Editing a minibinder against a DUF3859 domain-containing protein

The target was a DUF3859 domain-containing protein: MRHLALLLLLAGPAFAGAGPSFAGSSEMAGQSFSTAPMQLLERGVICQITAEGARPAPETEQGVINLVEPGRRIDVATAVVPAALGISFGIRFMLADDAPPMALRVVVTHPPMGSRAIERESWVTNAVPGAPGLSLFTFEYPYEMVEGAWTMALEAGGARLLEQHFTVVPAEAAAPVLAACAGPAPMS

The starting minibinder was: MLKQASSVSDEEFAKSLAEYFKKVREKYGKTGKIDEEEIKDFFYETRPFDDASFAFDKFAKYVLKQ

Here is the predicted structure of the unmutated complex.
């Protein structure tokens, strides 16, 4: 609708329909990217993590999103993920200091999962500058360990601000990651 | 199973958004009284509308606070 008074305060008038292109300048080896004001802090594997609650998330395969401690760090920096029970993987991210607070849609894509062949899951999380976010998938059941190309992305206002690619492989094909997780303390 | 860190409580988000709104107003020289319609326009034009009604009250509280 045409209530643009506040939009005139936030958005430059010329950018809404002709915003910056991600195509040529954002393409990189592996096709992962992040665009200001979103920052990728780290990505990879978390060897073990405990959920502290859950909330409804109707656009996910299970209809819920588990809640974990925001301070948890990535244990192994990698985009190659072993298909092994108990392994988690994902992204840690943060808005730049001068960014607006924003609601982000987290979008995860993966090969067909379960009897319903779900390939895309999403939920909303709030972000403010200076407060890292963490979005993960944990393999808790054998049917979840679908090998192949996975992505995790962050979107705001229909624009994709970050996209991280992972490859889930047979556990033996990522033995170094599993070895790093097998010690008394995760490798950092 | 998908997991999300709770990066910001709804209260913290509302406070941060209100502070951002006030900074933007100041940057563009807006010094007049903030009325409820201006707050509504900002909130609903810039936010996804999932759960928006409960978050608006918290946001408005921080904007109208002296």

Every structure and binding outcome here was computed, not measured.

The first mutant was A5F/Y20W. Binder A5, in the N-terminal strand, touched target P70 and paired backbones with L134, while helical Y20 lay against target A99, P100 and P101. The pair was predicted to be deleterious. F5 lost the pairing and W20 kept only the prolines. Phenylalanine may have been too bulky there, though neither edit was tested alone.

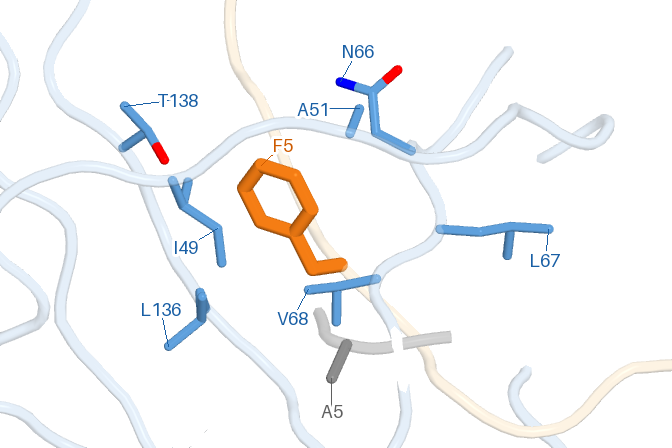
A5F near target N66, V68 and L136, with the old side chain gray, the new one orange and target residues blue. These views use one predicted model apiece and draw its polar contacts as dashes; only those that persist from model to model count as bonds in the text.

In M1E/E45D, binder M1 had touched target Q62 and E140, while E45 had no stable contact. The result was neutral by the score. E1 hydrogen-bonded to target N66 but sat near E140 and E144, so repulsion may have offset the new bond.

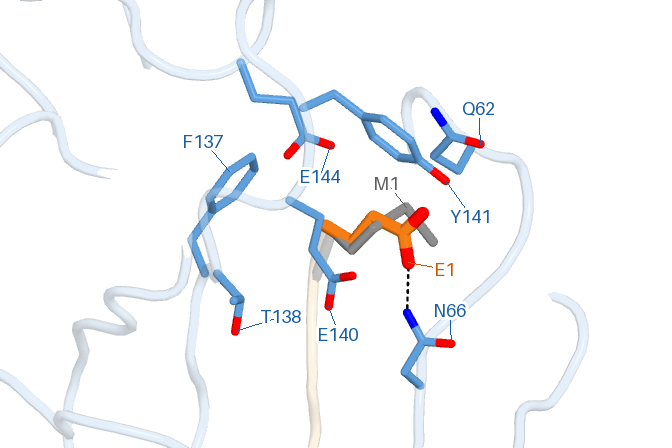
M1E with target N66, E140 and E144.

S7V/I39K changed a loop serine that grazed target T125, N126 and P132, and a helical isoleucine outside the interface. Predicted affinity was lower. Neither new residue held a target contact; lysine may have disturbed the binder's own packing.

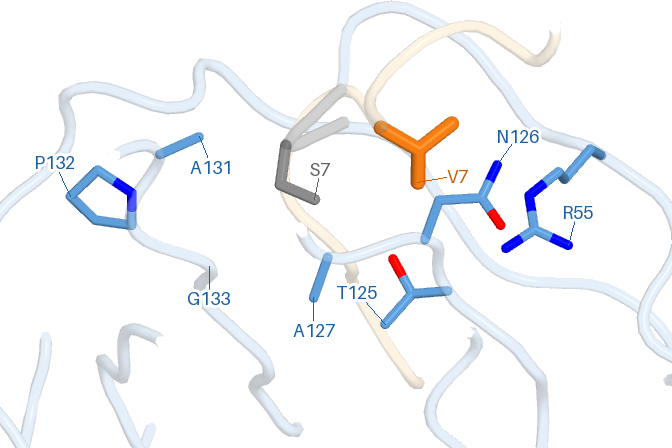
S7V with target T125, N126 and P132.

L2S/F42Y replaced a strand leucine nestled among target I65, V108, W123 and F137, plus a noncontacting helix residue. It was predicted to be neutral. The pose shifted, with S2 taking over binder M1's backbone bond to target T138 and hydrogen-bonding to E144, perhaps compensating for the lost hydrophobic packing.

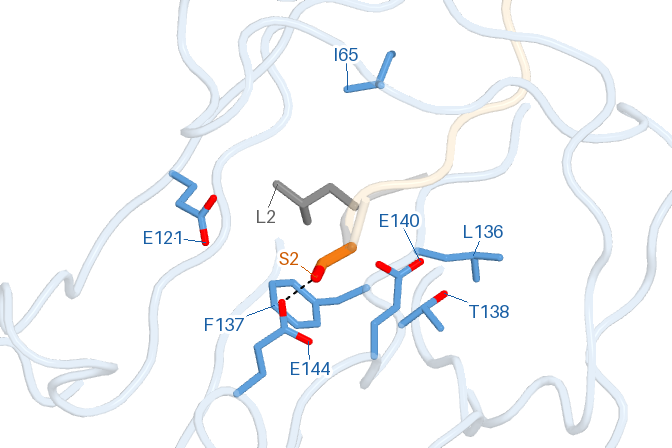
L2S with target F137, T138 and E144.

E38D shortened a helical side chain with no lasting target contact. Predicted binding was essentially unchanged, and D38 likewise stayed off the interface.

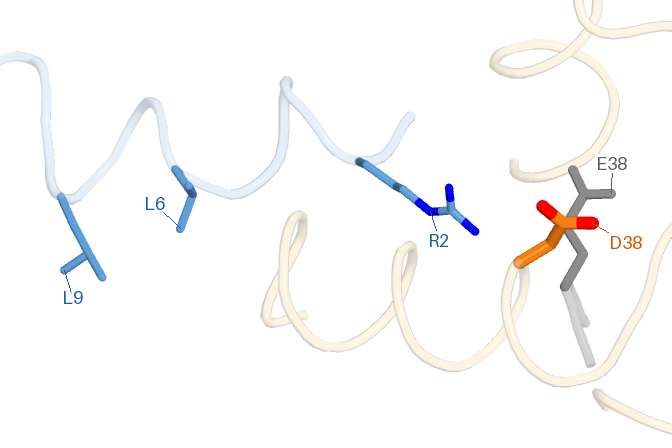
E38D with target R2, L6 and L9.

D41N/Q66K altered the second helix and the C-terminus, neither residue having engaged the target. The score hardly moved, probably because the replacements found no partners either.

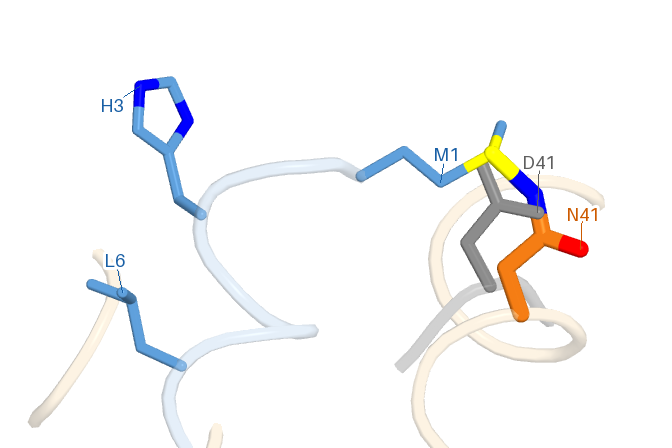
D41N with target M1, H3 and L6.

L2Y/V8S changed the leucine beside target I65 and W123, and a loop valine resting on target N126 and V128. It was predicted to be neutral, leaving the starting design as the parent. Y2 kept leucine's contacts and added a hydrogen bond to target E121, while S8 kept only V128. The site evidently had room for a ring.

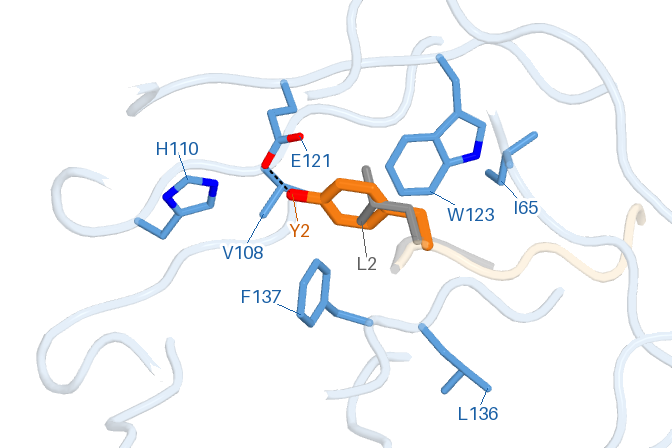
L2Y with target I65, E121, W123 and F137.

In P48I/F54Y, the loop proline had only brushed target A103, and F54 in the third helix had no steady contact. This mutant was predicted to boost binding and became the parent. I48 packed against target P100 and M102, Y54 hydrogen-bonded to target N126, and binder F13 reached target A103. Better coverage of this hydrophobic patch, the new hydroxyl, or both could have helped.

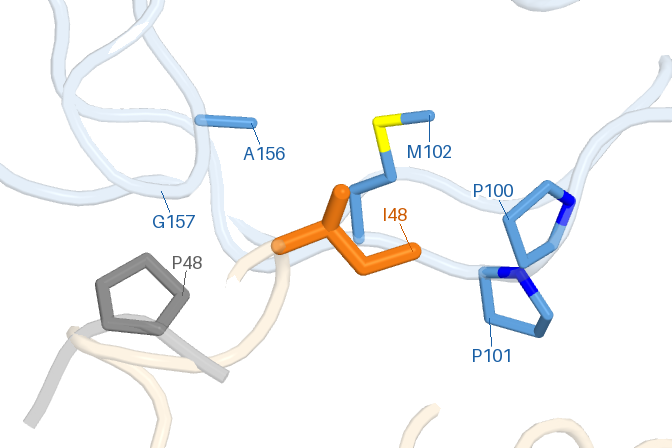
P48I with target P100, P101 and M102.

K3Q replaced a strand lysine that lay against target I49, N66, V68 and T138 and formed a salt bridge with E140. Predicted affinity was higher, and the edit was kept. Q3 gave up the bridge, retained the hydrogen bonds to target L136 and T138, and added packing against L136. A neutral side chain may have suited this largely uncharged surface better.

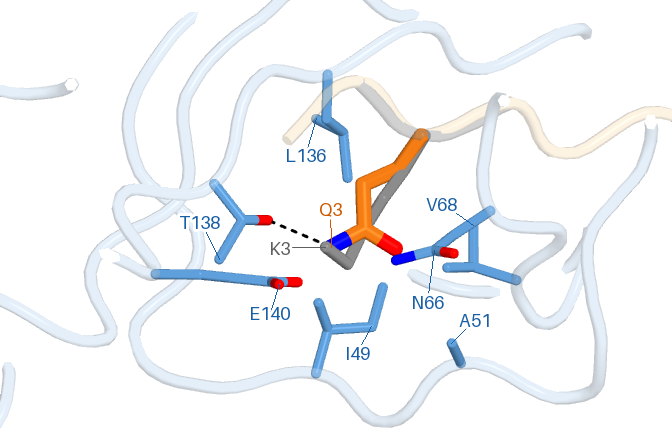
K3Q with target V68, L136, T138 and E140.

S6T added a methyl group to a loop serine that hydrogen-bonded to the backbone of target N126. It was inferior to the parent by the score. T6 instead paired backbones with target V68, and binder Y54 lost target A103 and V124. The branched side chain may have redirected the loop.

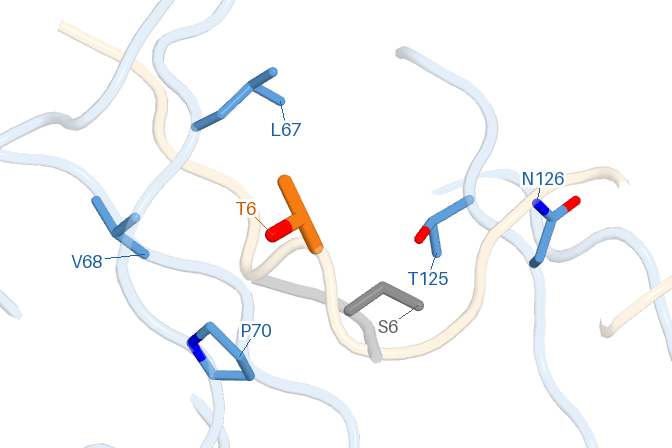
S6T with target V68, T125 and N126.

Q3K/Q4Y changed two strand glutamines: Q3 lay on target V68 and L136, and Q4 hydrogen-bonded to target W123, S135 and the L134 backbone. The outcome was a predicted loss. The strand slid, putting Y4 in binder L2's former site by target I65 and W123, while K3 formed salt bridges with target E61 and E144. These apparently did not make up for the glutamine's lost network.

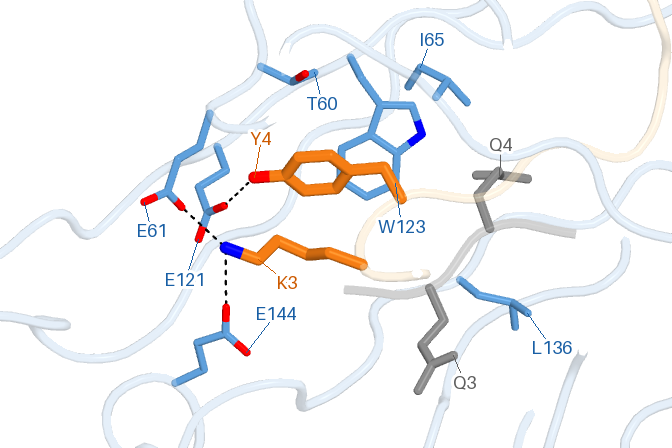
Q3K/Q4Y with target E61, I65, W123 and E144.

S9E/R47Y involved two loop residues, S9 lightly touching target N126 and R47 hydrogen-bonding to the backbone of target G157. It was predicted to diminish binding sharply. E9 had no stable contact, Y47 lost the hydrogen bond, and binder D51 lost a salt bridge to target R105. Either edit could have unsettled the loops.

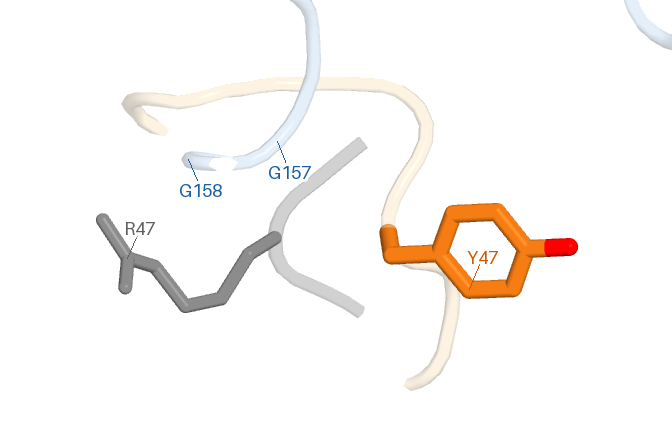
R47Y with target G157 and G158.

In Y20I/I48R, binder Y20 had rested on target P100 and P101, and I48 in this parent had skimmed target P100 and M102. Predicted affinity was far lower. I20 kept both prolines, while R48 touched target P100 and paired backbones with A103, but left M102. Charge on a hydrophobic patch or loss of the aromatic ring might have been responsible.

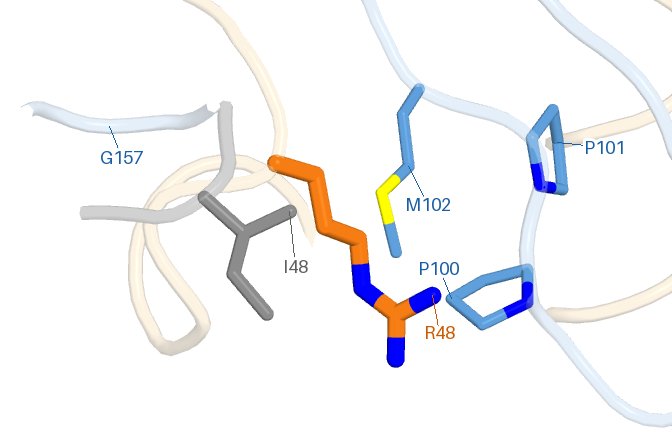
I48R with target P100, P101 and M102.

Q4Y/A5Q changed the glutamine bonded to target W123 and S135, and the alanine paired with target L134. It was predicted to be beneficial and became the parent. The strand shifted register by one residue. Y4 took binder Q3's former place, covering target I49, A51, V68 and L136, while Q5 inherited the glutamine network and added a hydrogen bond to target T125. Unlike Q3K/Q4Y, this pair supplied a replacement glutamine, which probably explained the different outcomes.

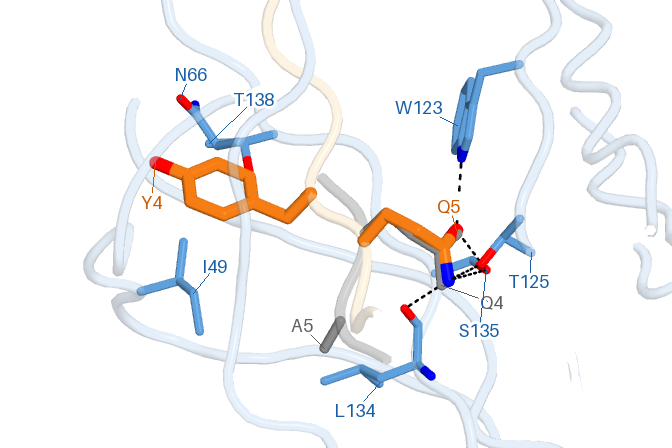
Q4Y/A5Q with target I49, W123, T125 and S135.

Q5A/I48P reverted that networked glutamine and the isoleucine, which now packed against target P100 and M102 and paired backbones with A103. The predicted loss was large. A5 kept its backbone bonds to target N66 and V68 but lost the side-chain bonds, and P48, lacking a backbone NH, held no contact. Both losses plausibly mattered.

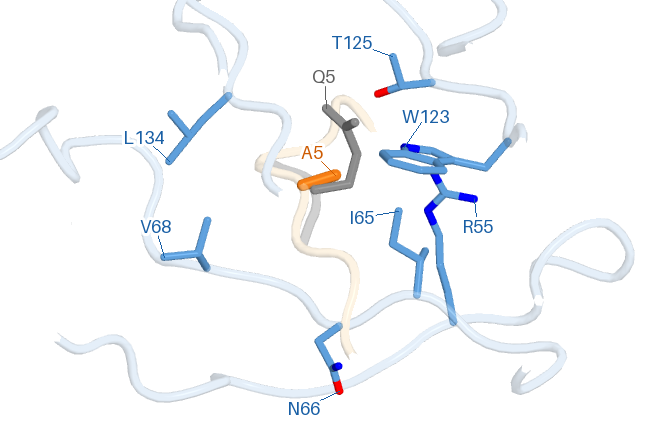
Q5A with target W123, T125 and L134.

The best design carried K3Q/Q4Y/A5Q/P48I/F54Y and was far superior to the start by the score, with a confidently predicted interface: MLQYQSSVSDEEFAKSLAEYFKKVREKYGKTGKIDEEEIKDFFYETRIFDDASYAFDKFAKYVLKQ

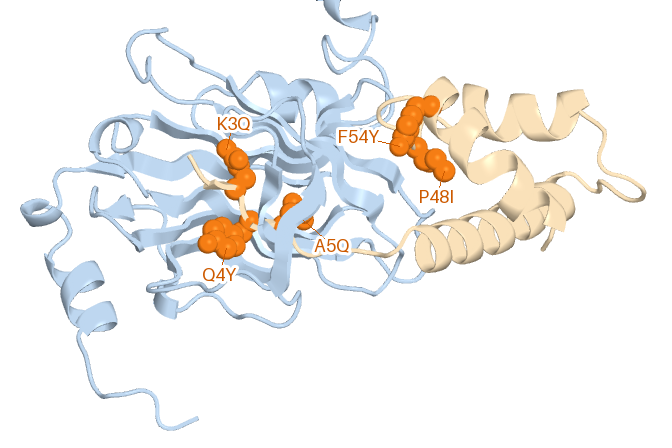
The final complex, with the target pale blue, the binder pale orange and side chains that differ from the start as orange spheres.

Overall, the predictions favored an N-terminal binder strand pairing backbones with target N66 and V68 on one side and L134, L136 and T138 on the other. In the final register, binder position 4 offered an aromatic ring to target I49, V68 and L136, and position 5 offered a glutamine to target W123, T125 and S135. Because the strand could slide, the site a side chain reached seemed to matter more than its number.

They also favored hydrophobic cover for target P100 to A103 from binder F13, L17, Y20 and I48, with binder R47 bonding to target G157 and binder D50 pairing with target R105. Binder Y54 had no steady contact in the final model, so its contribution remained uncertain. The predictions disfavored threonine at binder position 6 and, on the evidence of paired edits only, leaving the glutamine site unfilled, tyrosine at 47, and arginine or proline at 48.